# Side-chain choices in a minibinder against ribosomal protein uS10

The starting design was a helical minibinder of 88 residues, directed at uS10, a protein of the small ribosomal subunit. It could not be placed on the target with any certainty, so its contacts were undefined. Nothing here was measured: all structures and outcomes came from computational prediction.

Target sequence: MATLQQQKIRIRLKAFDRRLLDTSCDRIVETANRTNATAIGPIPLPTRRRIYCVLRSPHVDKDSREHFETRTHRRIIDIYQPSSKTIDALMKLDLPAGVDIEVKL

Starting binder: GPVSPAALERLRIYVDTIIEEGAPDEKEDFAAIADSGLKEALLEAAPGGDPEIARERKEFIDKNMDEDELEVFHELFIKKYRERAAAQ

The predicted pose of the binder on its target:
């Protein structure tokens, strides 16, 4: 029986770019598997959508307003039984600047 | 067919993680899914909802679970969501 110990790392990933986020998640999962840890995920969370409106001029009608939308994609990866090699490899992983990562123990 | 114990544990982790990590103001989609009781609500956008978000959810489901597992996942989701709501 493969026992999932209490020791786990939860990685929360956020990015505006879905492809960049998914590529980064794949690299994290590969790193965990290569170092003999068990990765569960990446699990998608609801994409956070923010819409705001900017008027270009006070006298311009509603048809000339600009609507800006940002989408923040989110993923969770749980890594079970991480070794010191797993943690070292994850800390050395070179992830692009557009991906925000939070590690929870 | 029946879901293996290993698959059940994996599905439970999916449900627990989604509900634990979801922000309160982003849980409207989860509420609509739980209130409907319909598996189809997991796979489609709600009226007025964002089809890209529903597509992301569908892609995850298709990649990670078969039809029997989806049924169990849906039941676990409803149960966990309602337990969380009752505790408030």
């Amino acid at each position: 029986m493969a026992t999932l110990q209490q020791q786990k790392i939860r990685i929360r990933l956020k990015a505006f770019d879905r492809r960049l986020l998914d590529t980064s998640c794949d690299r994290i999962v590969e790193t965990a598997n290569r170092t003999n840890a068990t990765a569960i995920g990446p699990i998608p969370l609801p994409t956070r959508r923010r819409i705001y409106c900017v008027l270009r001029s006070p006298h311009v009608d509603k048809d000339s307003r600009e609507h800006f939308e940002t989408r923040t994609h989110r993923r969770i990866i749980d890594i079970y039984q991480p070794s010191s090699k797993t943690i070292d490899a994850l800390m050395k992983l070179d992830l692009p600047a557009g991906v925000d990562i939070e590690v929870k123990l | 067919g029946p879901v293996s114990p290993a698959a059940l544990e994996r599905l439970r982790i999916y449900v627990d993680t989604i509900i634990e990590e979801g922000a309160p103001d982003e849980k409207e989609d989860f509420a609509a899914i739980a209130d409907s009781g319909l598996k189809e609500a997991l796979l489609e956008a709600a009226p007025g909802g964002d089809p890209e978000i529903a597509r992301e959810r569908k892609e995850f489901i298709d990649k990670n679970m078969d039809e029997d597992e989806l049924e169990v996942f849906h039941e676990l989701f409803i149960k966990k969501y309602r337990e969380r709501a009752a505790a408030q």

Each candidate was made from, and compared with, the best design up to that point, called the parent sequence. All mutations were in the binder.

## 1. Glu21→Tyr and Glu59→Asp

The first candidate put an aromatic ring in helix 1 with Glu21→Tyr and shortened an acid in helix 4 with Glu59→Asp. Neither glutamate had an assignable partner. The candidate was predicted to bind less avidly than the parent sequence. It also lacked a reliable placement, so no contact explained the decline.

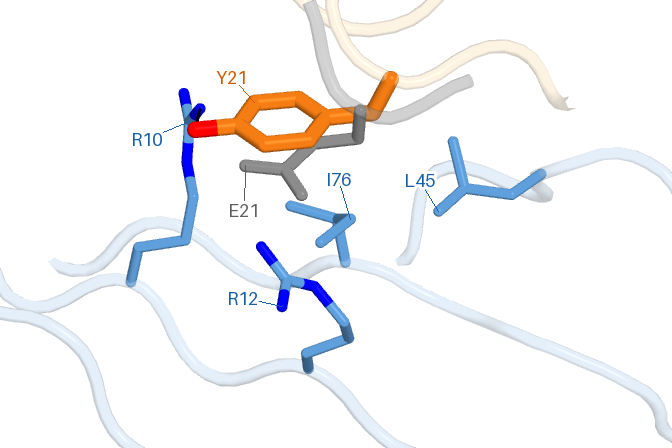
Glu21→Tyr, with the old side chain in gray, the new one in orange, and target residues Arg10, Arg12, Leu45 and Ile76 in blue. These views use one predicted model apiece and draw its polar contacts as dashes; the text goes by what most predictions agree on, which may be fewer bonds.

## 2. Glu21→Gly

Glu21→Gly removed the same helix 1 side chain altogether. With this mutation, the binder was expected to bind less tightly. Its position remained uncertain, but glycine both removes a charge and tends to destabilize helices, and either effect could have mattered.

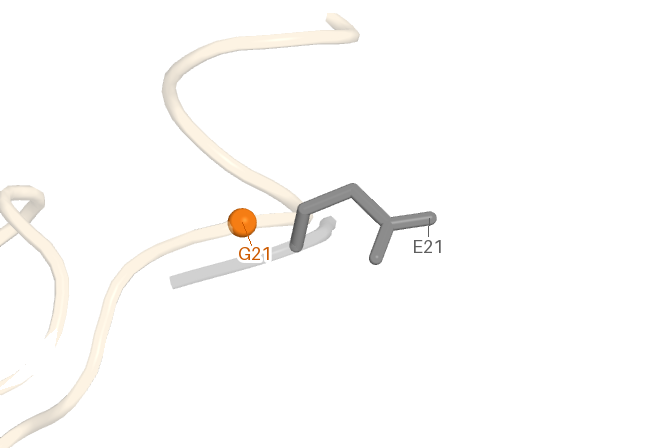
Glu21→Gly, with the old binder laid onto the new pose and no target residue near enough to draw.

## 3. Ile18→Ala and Glu21→Lys

In helix 1, still without defined contacts, Ile18→Ala trimmed a hydrophobic side chain and Glu21→Lys reversed a charge. The pair was likely a setback. No dependable binding geometry emerged, and the two effects could not be separated.

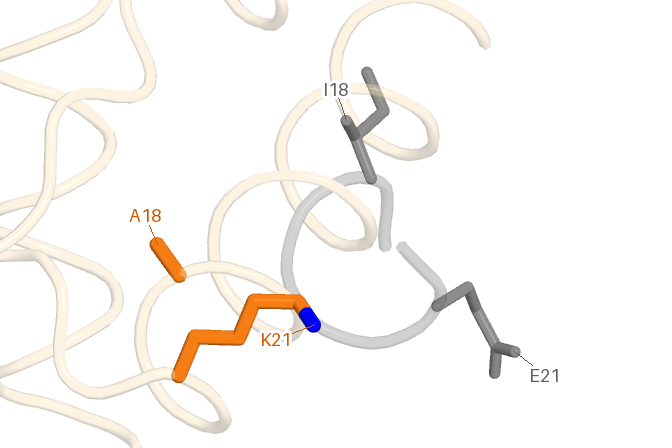
Ile18→Ala and Glu21→Lys, with the old binder laid onto the new pose and no target residue within drawing range.

## 4. Gly49→Glu and Ile53→Ala

Gly49→Glu added an acid to a loop, and Ile53→Ala reduced a bulky side chain in helix 4. Neither original residue had known partners. Engagement with the target was predicted to be enhanced, and this candidate became the parent sequence.

The binder now took up a defined position, with its Ala53 resting against Pro46 in a target loop, while its Glu49 made no consistent contact. The smaller alanine may have let helix 4 approach the target, and the glutamate may have restrained the binder's loop or complemented the arginine-rich target surface. Neither mutation was tested alone.

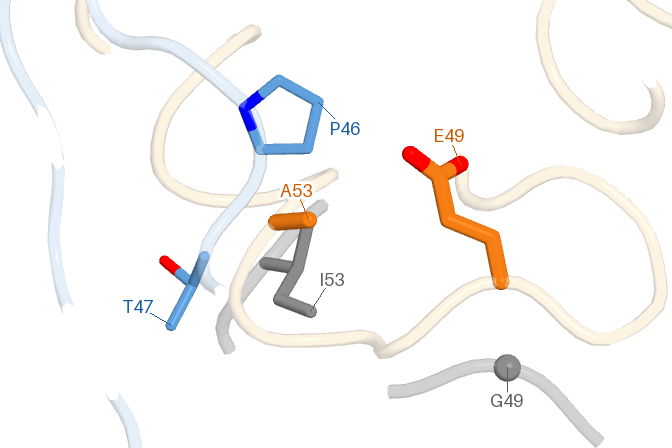
Gly49→Glu and Ile53→Ala, shown with target Pro46 and Thr47.

## 5. Ile18→Val and Asp50→Asn

Ile18→Val shortened a helix 1 residue that touched target Ile43. Asp50→Asn neutralized a loop residue that lay against target Arg49 and formed salt bridges with it and target Arg71. The prediction was for far worse binding, and the defined placement was lost. Asparagine has about the shape of aspartate but cannot form salt bridges, which offered one explanation; reduced packing by valine offered another.

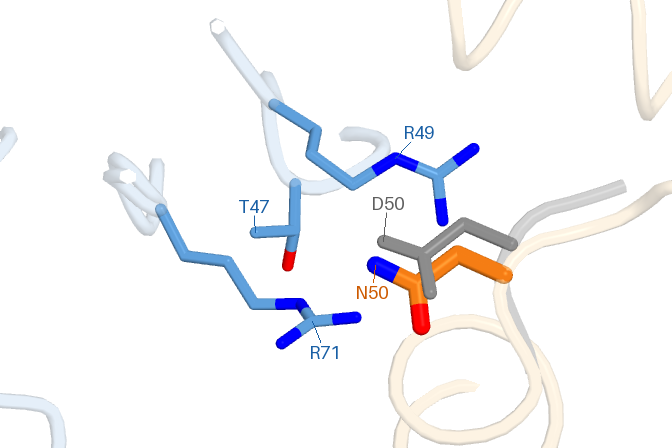
Asp50→Asn, with the variant laid onto the earlier design's pose beside target Thr47, Arg49 and Arg71.

## 6. Glu21→Trp

In the current parent sequence, Glu21 paired with Arg10 and Arg12 on a target strand and touched target Leu45 and Ile76. The binder with Glu21→Trp was predicted to bind far less avidly. It had no settled position, probably because a large neutral ring could not replace a carboxylate serving two arginines. That reading also fitted the earlier candidates carrying tyrosine, glycine or lysine here.

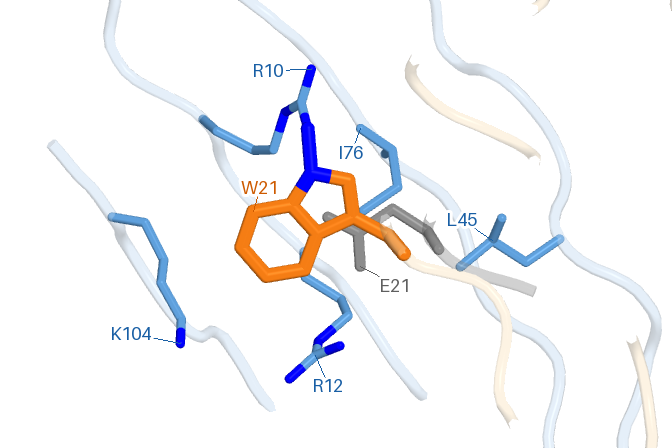
Glu21→Trp among target Arg10, Arg12, Leu45, Ile76 and Lys104.

## 7. Glu52→Gln and Glu59→Asp

Glu52→Gln removed a charge from helix 4, while Glu59→Asp kept one on a shorter side chain. Both glutamates had formed salt bridges with Arg18 in a target helix, and Glu52 also lay against target Arg71 and His73. The binder was expected to bind much less tightly. It could no longer be placed reliably, perhaps because both links to that arginine were disturbed at once, although either mutation might have dominated.

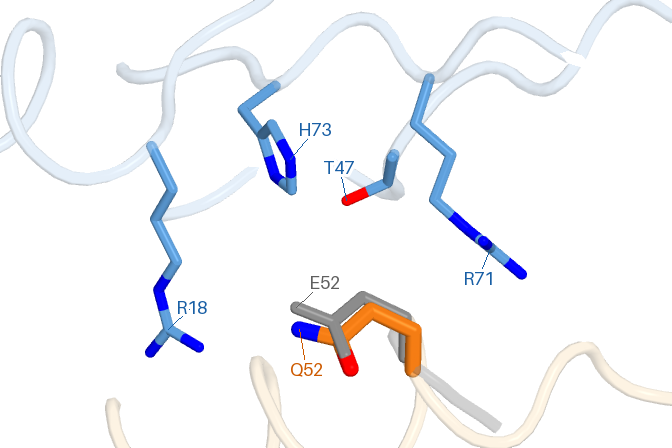
Glu52→Gln, with the variant laid onto the earlier design's pose near target Arg18, Thr47, Arg71 and His73.

## 8. Glu56→Ala

Glu56→Ala truncated a helix 4 residue that formed salt bridges with target Arg18 and Arg75 and hydrogen bonds with target Thr47 and His73. The mutation was likely a step backward. The resulting complex was ill-defined. Since alanine suits helices well, the loss of this polar network was a more plausible cause than damage to the fold.

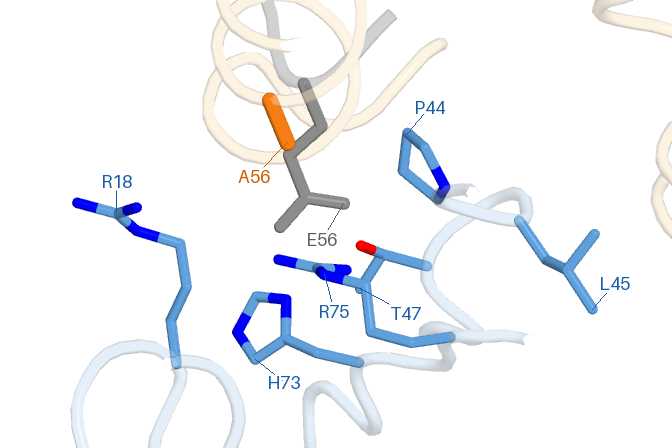
Glu56→Ala, with surrounding target residues including Arg18, Thr47, His73 and Arg75.

## 9. Phe60→Trp

Phe60→Trp enlarged a helix 4 ring that sat against Ile43 and Pro44 of the target loop. Modelled engagement was severely impaired, and no trustworthy placement remained. Both residues are aromatic, so size or shape was the probable difficulty: a surface that fits a phenyl ring need not accommodate an indole.

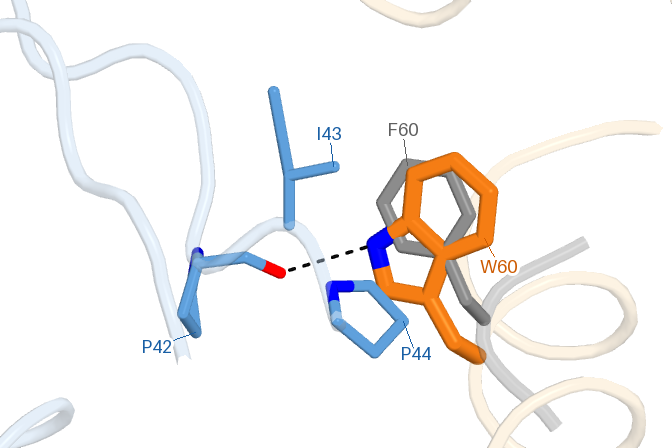
Phe60→Trp beside target Pro42, Ile43 and Pro44.

## 10. Glu21→Ile and Phe60→Leu

Glu21→Ile put a hydrocarbon in place of the acid facing target Arg10 and Arg12. Phe60→Leu replaced the ring on target Ile43 and Pro44 with a smaller, branched group. Together they were computed to make binding far worse, with no clear docking position. Lost salt bridges would have matched the other results at position 21, so the cost of leucine itself remained unknown.

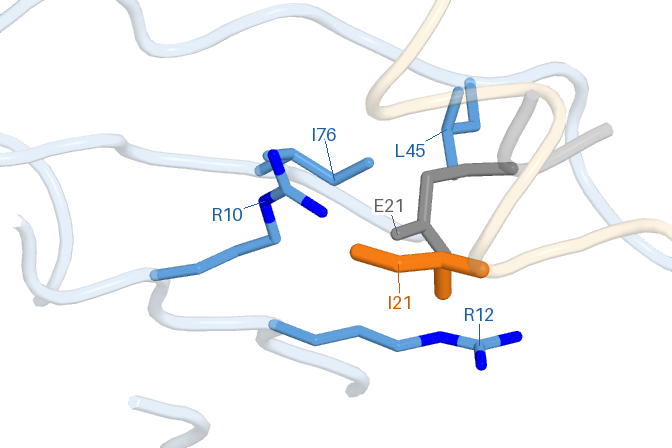
Glu21→Ile with target Arg10, Arg12, Leu45 and Ile76.

## 11. Ile18→Met and Glu59→Gln

Ile18→Met made the side chain touching target Ile43 longer and more flexible, and Glu59→Gln neutralized a partner of target Arg18. This candidate was predicted to bind far less avidly than the parent sequence. Its contacts could not be resolved. Poorer hydrophobic fit, a missing salt bridge or both may have been responsible.

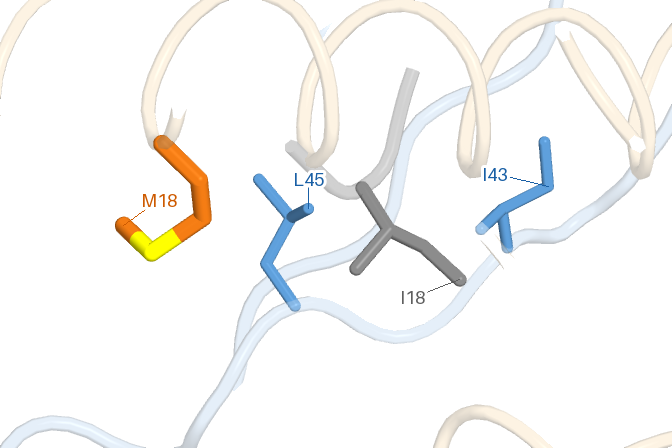
Ile18→Met, with the variant laid onto the earlier design's pose near target Ile43 and Leu45.

## 12. Glu26→Ala

Glu26→Ala cut back a binder loop residue that touched target Pro46 and formed a salt bridge with target Arg74. With it, the binder was expected to bind much more tightly, and the mutation was carried forward.

Ala26 kept the proline contact, while the binder's neighbouring Asp25 gained a salt bridge with target Arg74. A methyl group apparently sufficed for packing, and removing one of two adjacent acids may have let the arginine pair with the better-placed one. Deleting a salt bridge can thus reorganize an interaction without abolishing it.

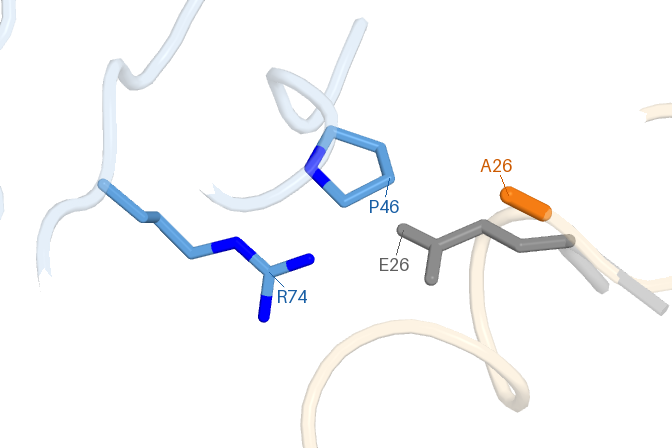
Glu26→Ala next to target Pro46 and Arg74.

## 13. Asp25→Ala

Asp25→Ala removed the acid at the end of helix 1, which now bridged target Arg48 and Arg74. This was likely a major setback. The binder lost its defined position, suggesting that with Glu26 already gone, no nearby acid could take over those arginines.

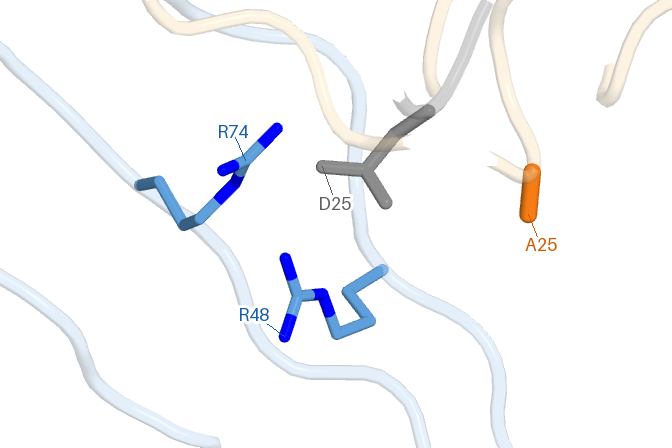
Asp25→Ala with target Arg48 and Arg74.

## 14. Ile13→Gln

Ile13→Gln introduced a polar amide where helix 1 leaned on Tyr80 of a target strand. Engagement was predicted to be greatly impaired. The glutamine only grazed target Ile40 and Tyr80, so it probably failed to cover this hydrophobic patch as isoleucine could.

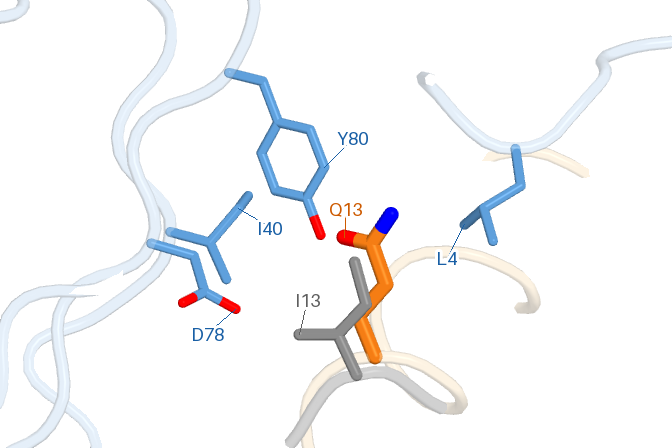
Ile13→Gln near target Leu4, Ile40, Asp78 and Tyr80.

## 15. Leu38→Lys and Asp62→Glu

Leu38→Lys placed a charge in a binder loop, and Asp62→Glu lengthened an acid in helix 4. Neither original residue touched the target consistently. The pair was predicted to improve binding, and both mutations entered the parent sequence.

The new residues made no lasting target contact either, so the interface did not explain the gain. Lysine tolerates solvent better than leucine, and glutamate favors helices more than aspartate, so an effect on the binder's own fold was possible.

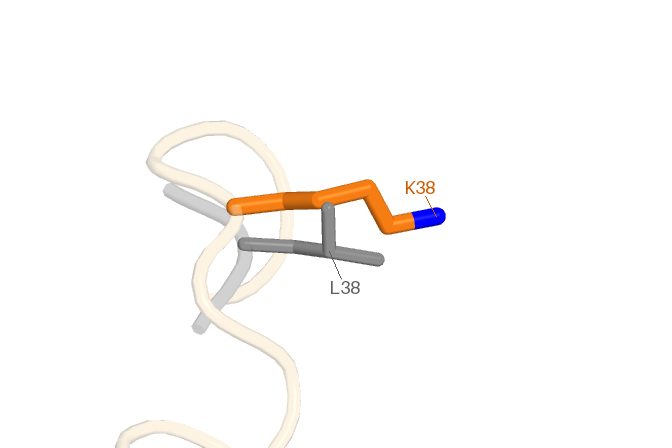
Leu38→Lys, with no target residue close enough to appear.

## 16. Tyr14→Asn and Thr17→Arg

In helix 1, Tyr14→Asn removed a ring covering target Ile40 and Ile43. Thr17→Arg replaced a small residue that hydrogen-bonded to target Arg10 and nestled against target Ile43 and Ile76. The candidate was predicted to bind far less avidly than the parent sequence, and its placement became uncertain. Lost aromatic packing and a bulky positive charge beside a target arginine were both plausible causes.

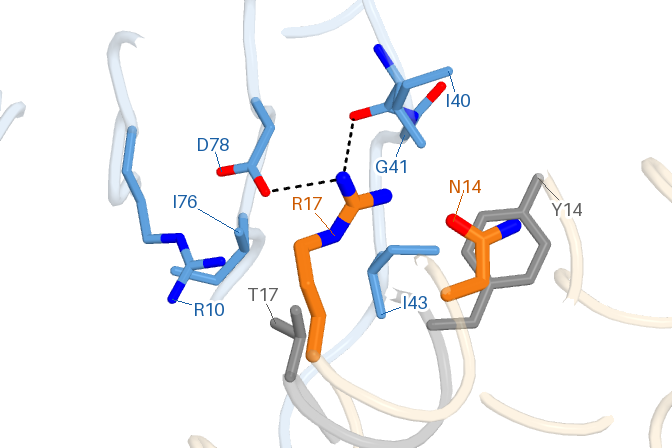
Tyr14→Asn and Thr17→Arg, with target residues including Arg10, Ile40, Ile43 and Ile76.

## The final design and what the target favored

Candidate 15 was the best overall, with a confidently modelled interface and far better predicted binding than the start. It carried Glu26→Ala, Leu38→Lys, Gly49→Glu, Ile53→Ala and Asp62→Glu.

Final binder: GPVSPAALERLRIYVDTIIEEGAPDAKEDFAAIADSGKKEALLEAAPGEDPEAARERKEFIEKNMDEDELEVFHELFIKKYRERAAAQ

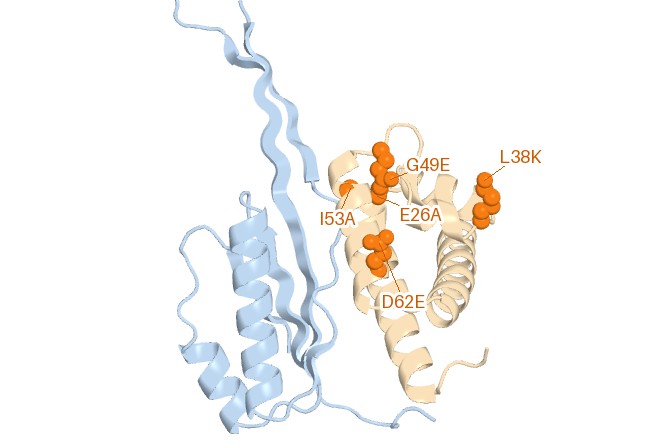
The final complex, with the target in pale blue, the binder in pale orange and side chains that differ from the start as orange spheres.

The predictions favored closely fitted hydrophobic contacts. In the binder's helix 1, Ile13, Tyr14, Thr17 and Ile18 together covered target Ile40, Ile43, Ile76 and Tyr80. The binder's Phe60 met target Ile43 and Pro44, and its Ala26 and Phe30 met target Pro46. Alanine was favored at binder position 26 and, with less certainty because it arrived in a pair, at 53.

They also favored binder acids facing target arginines: Glu21 opposite Arg10 and Arg12, Asp25 opposite Arg48 and Arg74, Asp50 opposite Arg49 and Arg71, Glu52 opposite Arg18, and Glu56 opposite Arg75. Single mutations supported the acids at 21, 25 and 56, whereas the evidence for 50 and 52 came from paired changes.

The changes to avoid, by these predictions, were neutralizing those acids, making binder position 13 polar and enlarging the ring at 60. Every candidate that altered the binder's Tyr14, Thr17, Ile18 or Glu59 also fared worse, though none of these was changed alone.